Nanobody variants against the Anopheles gambiae molybdopterin synthase sulfur carrier subunit

The target was the molybdopterin synthase sulfur carrier subunit from Anopheles gambiae: MSNTDSVRVKLLFFAKSRELAGVSGTDDFLVPHAEIKCSELLDLICNRYNLSIIRNNVILAHNEQYCADLSETIRIRNGDELAVIPPISGG

The starting nanobody, numbered sequentially rather than by an antibody scheme, was: QLQLVESGGGLVQAGGSLRLSCTASGSTRSMGWFRQGPGKEREFVAVIQLRNGKAYYVDSVKGRFTISRDNAKNTLYLQMNSLKSEDTAVYYCAAGRSSPLYFDYWGKGTRVTVSS

Structure prediction before any mutation:
């Protein structure tokens, strides 16, 4: 299906997720499988970027679309964009 | 400034139903419901992206709550069935205006109390 098992994507963090991650994002995040559950993907991101404290309070988006169901498996391609969206924006 | 006005909260017995409404004063790209229970942090309940109609629910409400929107009235609904005492919270409507991803505007909330 994919040309490899893993893909490299961009990540974006906002507000509280950016504060906890210590960066606004990365252009080079390794996703171990091109087809992956949204819940697993969110866990990988939160574990890597010290976001476990807000894990249940954030929404994952893929190419500007919410992962509508965390049990859903999505297909990710190299260069795709993921976003971790906290429930309260910085304002 | 976008204004969000919630209604429909109240006291209901466990197992009962309520329907929350939220009217937005202008256009939005995403809308959702959040809640804050006694002594707890505000948590995500359900969100909907208005372009594609995709809805996302926190696991604890799946199968019991349904988010929907009336585009003509610019009104968001949350149908809450099979209510449990742990659903007791202030429910907040939220909206994103400049982004389809995150929420810049929040209502004042409507209280839902589920008694046993």
């Amino acid at each position: 299906m994919s040309n490899t098992d893993s893909v490299r994507v961009k990540l974006l963090f906002f507000a509280k997720s950016r504060e906890l991650a210590g960066v606004s994002g990365t252009d080079d995040f390794l996703v171990p499988h091109a087809e992956i559950k949204c819940s697993e993907l969110l866990d990988l991101i939160c574990n890597r970027y010290n976001l476990s404290i807000i894990r249940n309070n954030v929404i994952l988006a893929h190419n500007e679309q919410y992962c509508a169901d965390l049990s859903e498996t999505i297909r990710i391609r190299n260069g795709d964009e993921l976003a971790v969206i906290p429930p309260i924006s910085g304002g | 400034q976008l204004q969000l006005v919630e209604s429909g909260g109240g006291l209901v017995q466990a197992g009962g139903s309520l329907r929350l409404s939220c009217t937005a004063s202008g256009s939005t790209r995403s809308m959702g419901w959040f809640r804050q229970g006694p002594g707890k942090e505000r948590e995500f309940v359900a969100v909907i992206q208005l372009r594609n109609g995709k809805a996302y629910y926190v696991d604890s409400v799946k199968g019991r709550f349904t988010i929907s929107r009336d585009n003509a009235k610019n009104t968001l609904y949350l149908q809450m069935n099979s209510l449990k005492s742990e659903d007791t919270a202030v429910y907040y409507c939220a909206a994103g205006r400049s982004s389809p991803l995150y929420f810049d505007y929040w209502g004042k909330g409507t209280r839902v109390t589920v008694s046993s």

All structures here were modeled, and every effect on binding is a prediction rather than a measurement.

The first variant carried Y102->E in the binder's CDR3 loop, where the tyrosine had rested against target F14. It came out ahead in the prediction and became the running best. Glutamate kept the F14 contact, so an aromatic ring was apparently not required there. Elsewhere, binder R29 gained a salt bridge to target E64, binder R42 a backbone hydrogen bond to target N57, and binder F44 a contact with target I85, while binder L101 lost its backbone hydrogen bond to target Y66. The benefit may have come from this wider resettling of the interface.

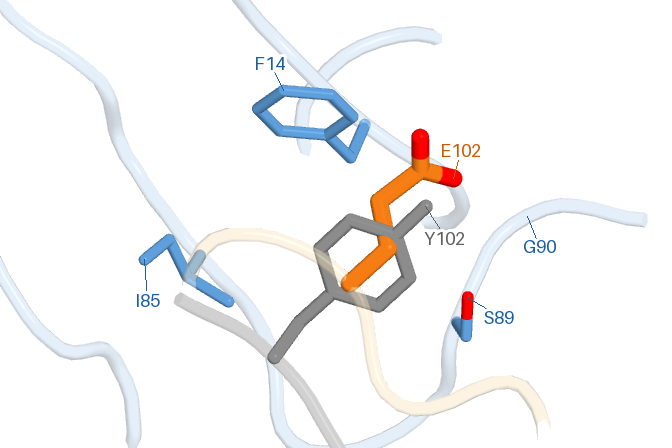
Y102->E, with the old side chain in gray, the new one in orange, and target F14, I85, S89 and G90 in blue. Dashes in these pictures mark polar contacts in a single prediction; some don't hold up in repeat predictions, and the text doesn't count them.

K54->R replaced a binder lysine that hydrogen-bonded to the backbone of target Y66 and lay against target A68. Predicted binding was about the same, and the lysine stayed. Arginine preserved the hydrogen bond, leaned on target Q65 and formed a salt bridge with target E72. Charge pairs near solvent often gain little over contact with water, which may explain the lack of benefit.

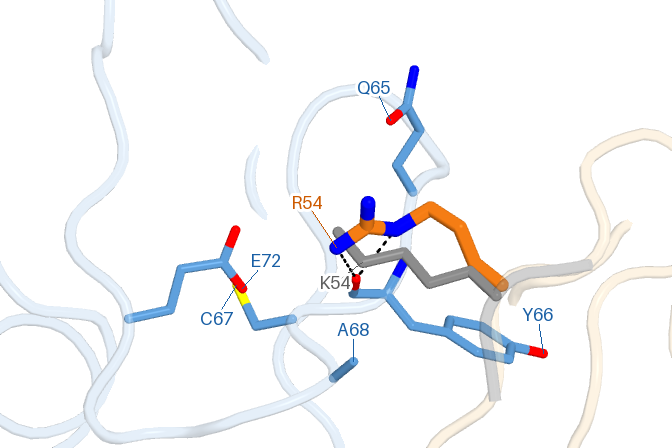
K54->R beside target Q65, Y66, C67, A68 and E72.

In CDR2, N52->L changed a binder asparagine that only grazed target Q65. The variant drew level with the running best in the prediction and was set aside. Leucine settled more fully against Q65, but a polar glutamine probably offered it little hydrophobic surface to bury.

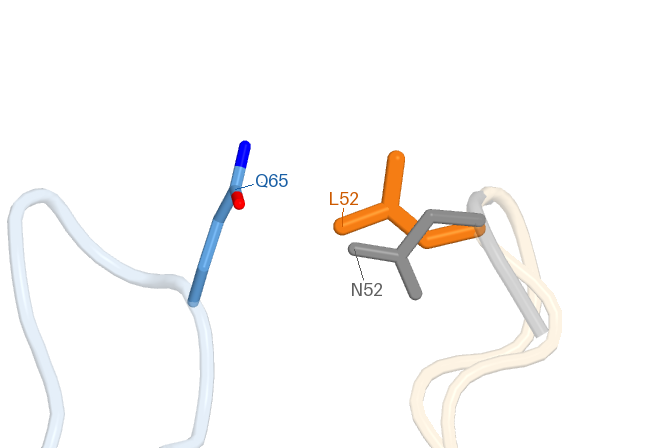
N52->L beside target Q65.

K54->I put a branched hydrocarbon in place of the binder lysine that reached target Y66 and A68. This made no appreciable difference to predicted binding and was not kept. Isoleucine touched target Q65 and could not supply the hydrogen bond to Y66, and the salt bridge from binder R29 to target E64 also disappeared. Neither the charge nor the hydrogen bond at position 54 seemed essential.

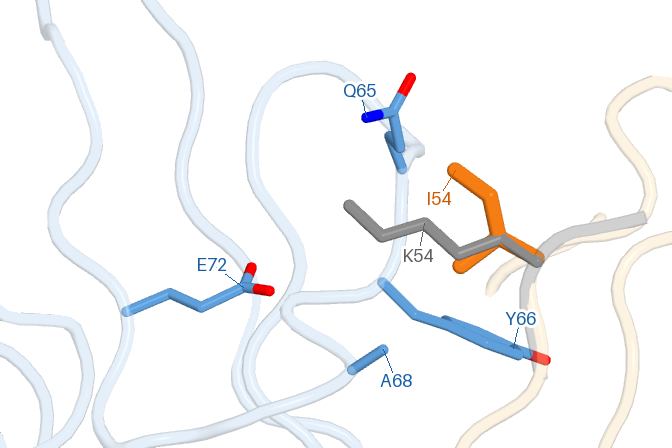
K54->I with target Q65, Y66, A68 and E72.

L101->P altered the CDR3 leucine that nestled among target F14, E64, A83 and I85. The substitution was predicted to weaken binding greatly, and leucine was retained. The complex could not be modeled reliably, leaving no new contacts to interpret. Proline has a shorter reach and restricts the backbone, so it may have underfilled this largely hydrophobic patch or distorted the loop.

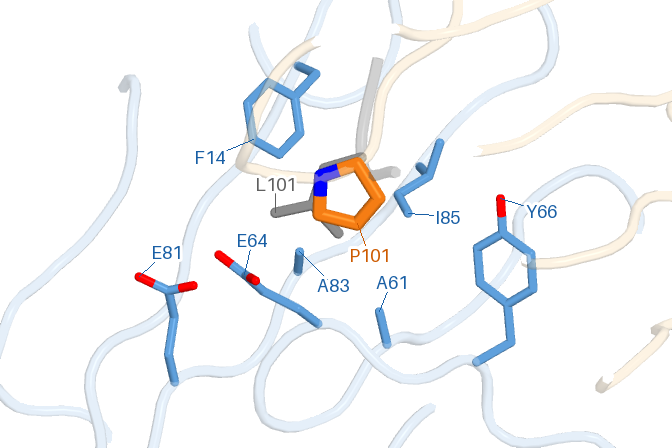
L101->P among target F14, A61, E64, Y66, E81, A83 and I85.

A55->L enlarged a binder alanine that lay just within reach of target A68. The prediction was essentially unchanged, so the running best stood. Leucine still only brushed A68. Binder R42 and W106 picked up contacts with target S89 and G90, respectively, while the salt bridge to target E64 and the contact between binder L101 and target A83 were among the losses. These shifts may have offset one another.

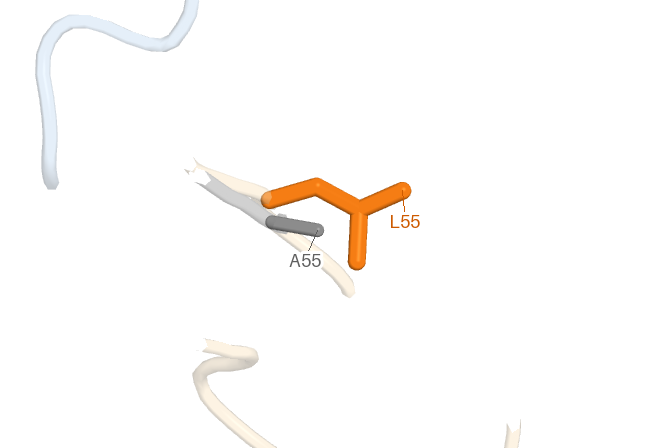
A55->L, with no target residue close enough to be drawn.

E102->D shortened the binder glutamate lying against target F14 by one methylene group. This variant came out behind in the prediction and was dropped. Aspartate still met F14, but binder F44 lost its packing against target I85 and P86, and binder R51 replaced R29 as the partner of target E64. Negative charge alone therefore seemed insufficient, and the cost may have arisen elsewhere in the interface.

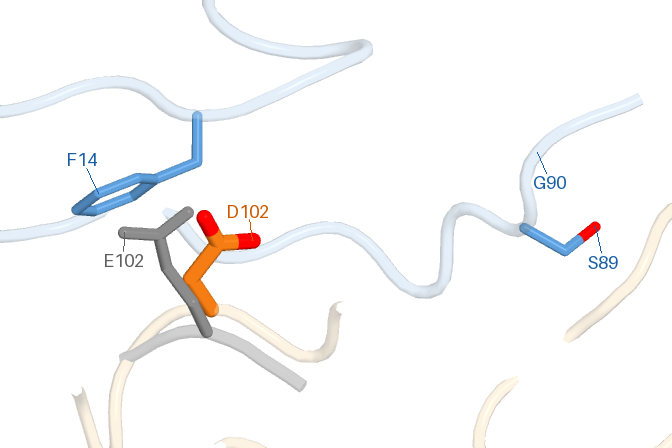
E102->D near target F14, S89 and G90.

With L101->I, the binder leucine contacting target F14, E64, A83 and I85 was exchanged for its isomer. The variant fell far behind in the prediction and was discarded. No trustworthy bound arrangement emerged. Isoleucine matches leucine in size and is also hydrophobic, but it branches closer to the backbone. Together with the proline result, this suggested that the site depended on leucine's particular shape.

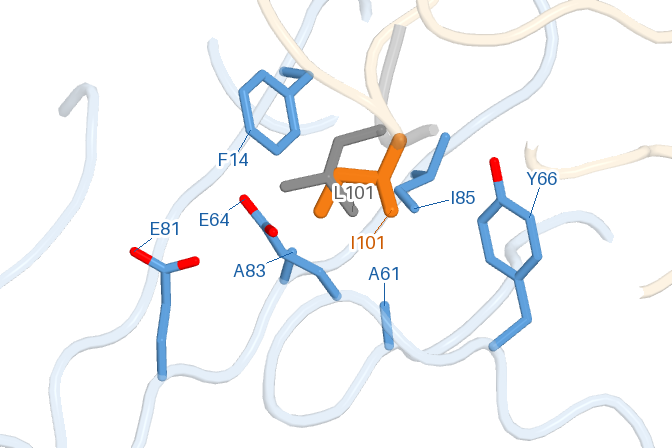
L101->I among target F14, A61, E64, Y66, E81, A83 and I85.

S30->A removed the hydroxyl from a CDR1 serine in marginal contact with target Y66. It was predicted to strengthen binding, making S30->A/Y102->E the running best. Alanine remained at the fringe of Y66, but binder P100 now packed against that tyrosine. The smaller, nonpolar side chain may have helped CDR3 settle onto the target.

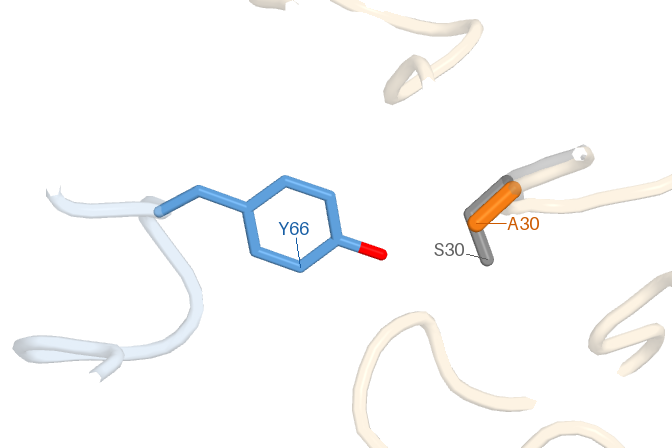
S30->A beside target Y66.

On this background, K54->R again replaced the binder lysine bonded to the backbone of target Y66. The prediction showed a tie, and the substitution was not carried forward. As before, arginine kept the hydrogen bond and added a salt bridge to target E72, reinforcing the impression that this charge pair contributed little.

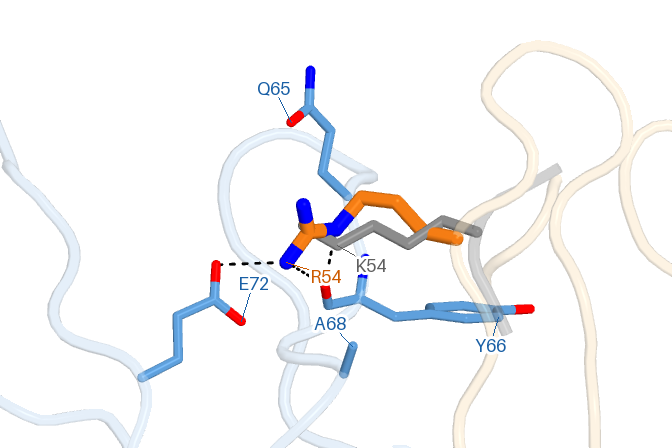
K54->R with target Q65, Y66, A68 and E72.

I48->L moved the branch point of a binder residue that scarcely reached target Y66. Predicted binding held steady, and isoleucine stayed. Leucine was equally peripheral. A salt bridge appeared between binder K62 and target D69, as did a hydrogen bond between binder D104 and target S89, apparently without net benefit.

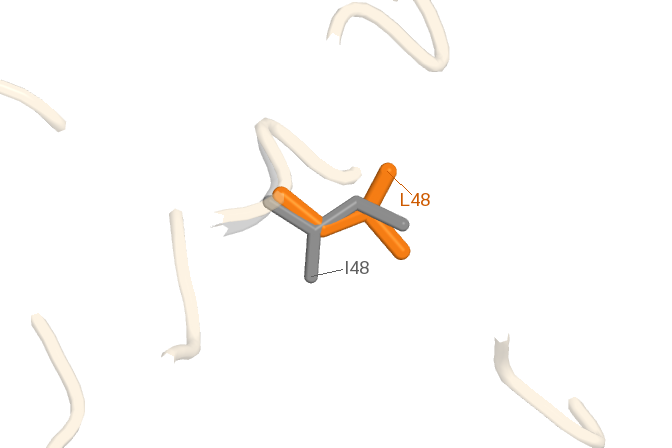
I48->L, with no target residue near enough to show.

E102->Y restored the original tyrosine in place of the binder glutamate touching target F14. The variant came out about even in the prediction, so glutamate was kept. Tyrosine contacted both F14 and G90 of the target. Glutamate's earlier advantage was not seen with binder A30 present, which suggested a dependence on background that the contacts did not explain.

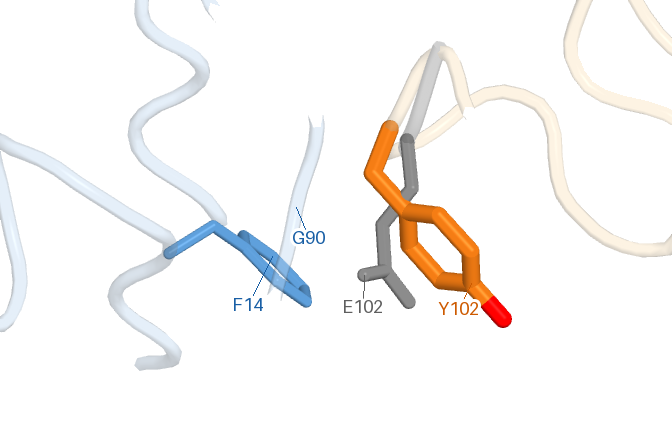
E102->Y beside target F14 and G90.

F103->W enlarged a CDR3 ring that lightly touched target Y66, I85 and S89. The substitution was predicted to weaken binding and was rejected. Tryptophan made only glancing contacts with target Y66, I85, P86 and I88, although binder R42 and W106 gained interactions with I88. The larger ring may have disturbed the loop without finding close packing of its own.

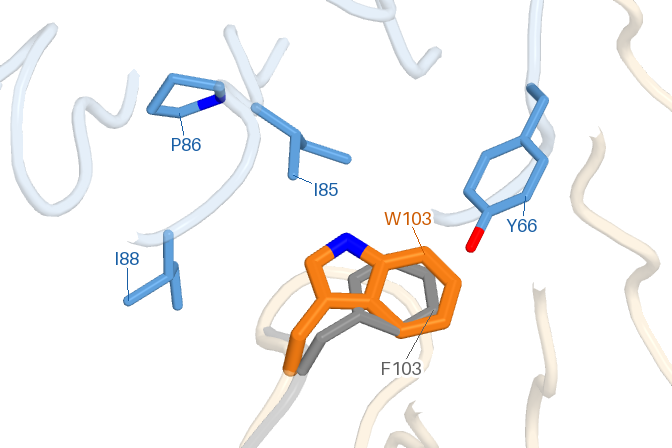
F103->W with target Y66, I85, P86 and I88.

D104->N neutralized a binder aspartate that skimmed target S89 and G90. It left predicted binding much as it was and was not adopted. Asparagine had no consistent partner on the target, and binder R42 lost its backbone hydrogen bond to target N57. The charge at position 104 appeared to matter little.

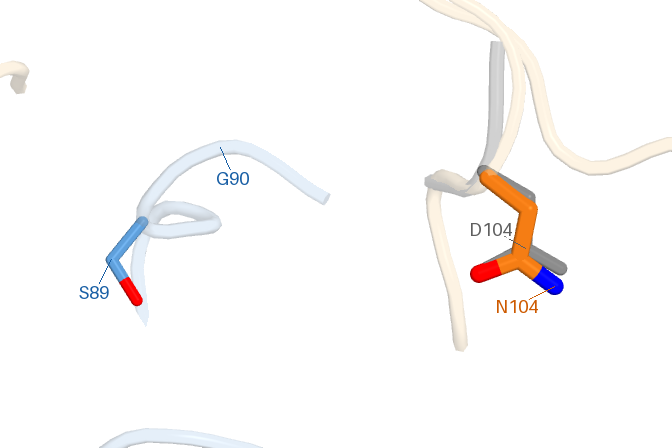
D104->N near target S89 and G90.

A55->L was then applied with binder A30 in place, again replacing an alanine in faint contact with target A68. It came out slightly ahead in the prediction and joined the running best. Leucine stayed at the edge of A68, and no contacts changed elsewhere, so they offered no explanation. Given its earlier neutral result, the small gain deserved caution.

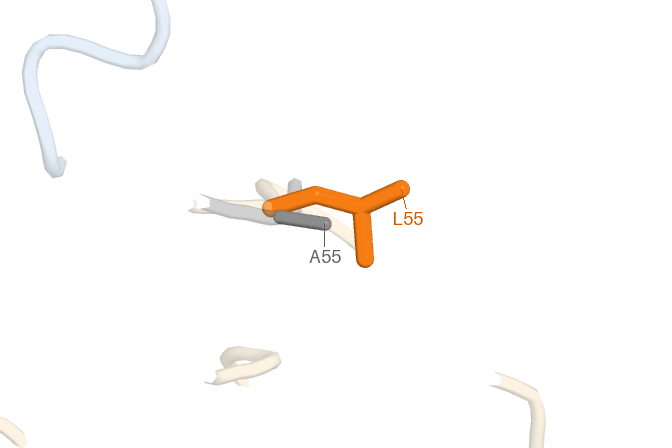
A55->L, with no target residue within drawing range.

In the updated running best, E102->D once more trimmed the binder glutamate next to target F14. This time the prediction hardly moved, and glutamate remained. Aspartate held on to F14 and added a hydrogen bond to the backbone of target G90. Binder F44 kept its packing, which may be why the earlier penalty did not recur.

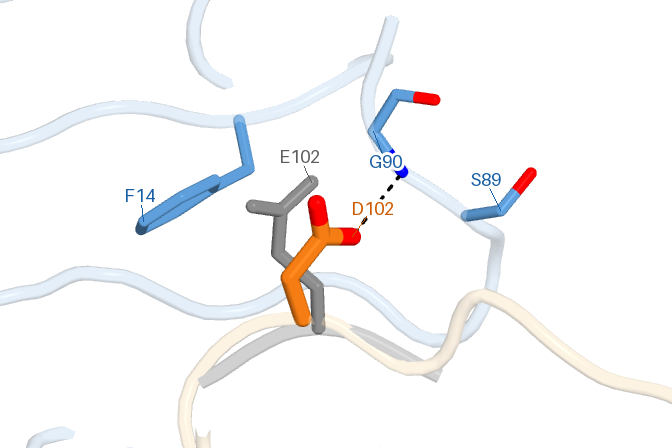
E102->D with target F14, S89 and G90.

L55->V shrank the binder leucine bordering target A68. The two designs were comparable in the prediction, and leucine was kept. Valine also made only slight contact with A68, and additions elsewhere, including a hydrogen bond from binder D104 to target S89, brought no evident gain. Size at this position seemed to have little influence.

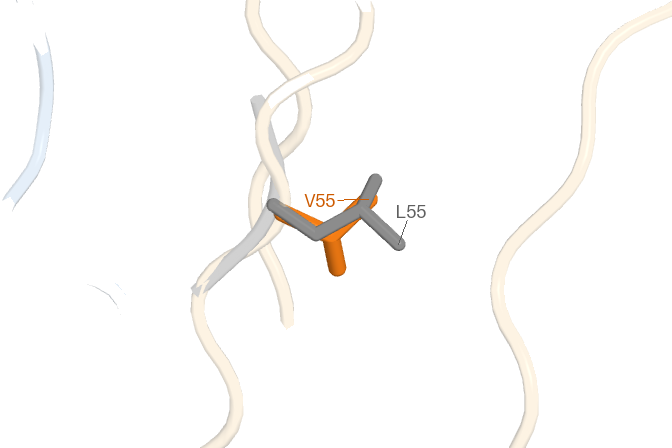
L55->V, with no target residue close enough to appear.

The best design overall carried S30->A/A55->L/Y102->E and came out far ahead of the start in the prediction, with moderate confidence in its modeled interface. Its sequence was: QLQLVESGGGLVQAGGSLRLSCTASGSTRAMGWFRQGPGKEREFVAVIQLRNGKLYYVDSVKGRFTISRDNAKNTLYLQMNSLKSEDTAVYYCAAGRSSPLEFDYWGKGTRVTVSS

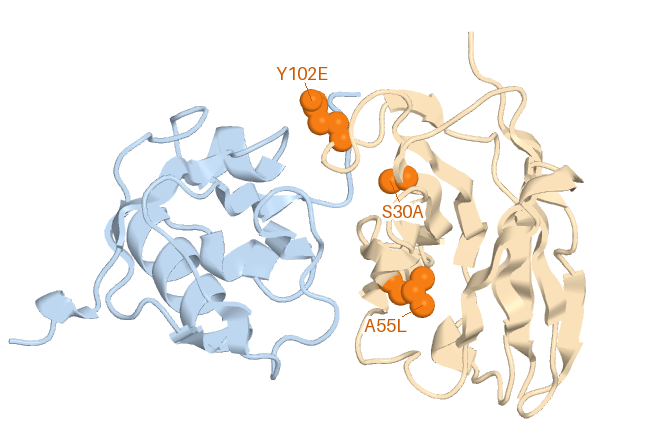
The whole final complex, with the target in pale blue, the binder in pale orange and the side chains of S30->A/A55->L/Y102->E as orange spheres.

Overall, the predictions favored hydrophobic cover over the target's strand residues I59, A83 and I85 and the neighboring loops. Binder L101 was the most sensitive position tested, calling for leucine against target F14, E64, A83 and I85. The aromatic binder F44 spanned target N57 to I59 and I85 to P87, supported by binder F34 on P87 and binder V47 and Y56 on I59. Binder Q49 and P100 hydrogen-bonded to the target loop containing E64 and Y66, and binder R29 paired with E64. Apart from L101, these positions were never varied, so their roles rested on modeled contacts alone.

Around that core, the predictions favored a binder with a small alanine at position 30, phenylalanine at 103 and, marginally, leucine at 55. Glutamate was the most dependable choice at 102, although tyrosine and aspartate matched it in later backgrounds. Extra packing at 52 and an added salt bridge at 54 brought no predicted benefit. The substitutions to avoid were tryptophan at 103 and, above all, proline or isoleucine at 101.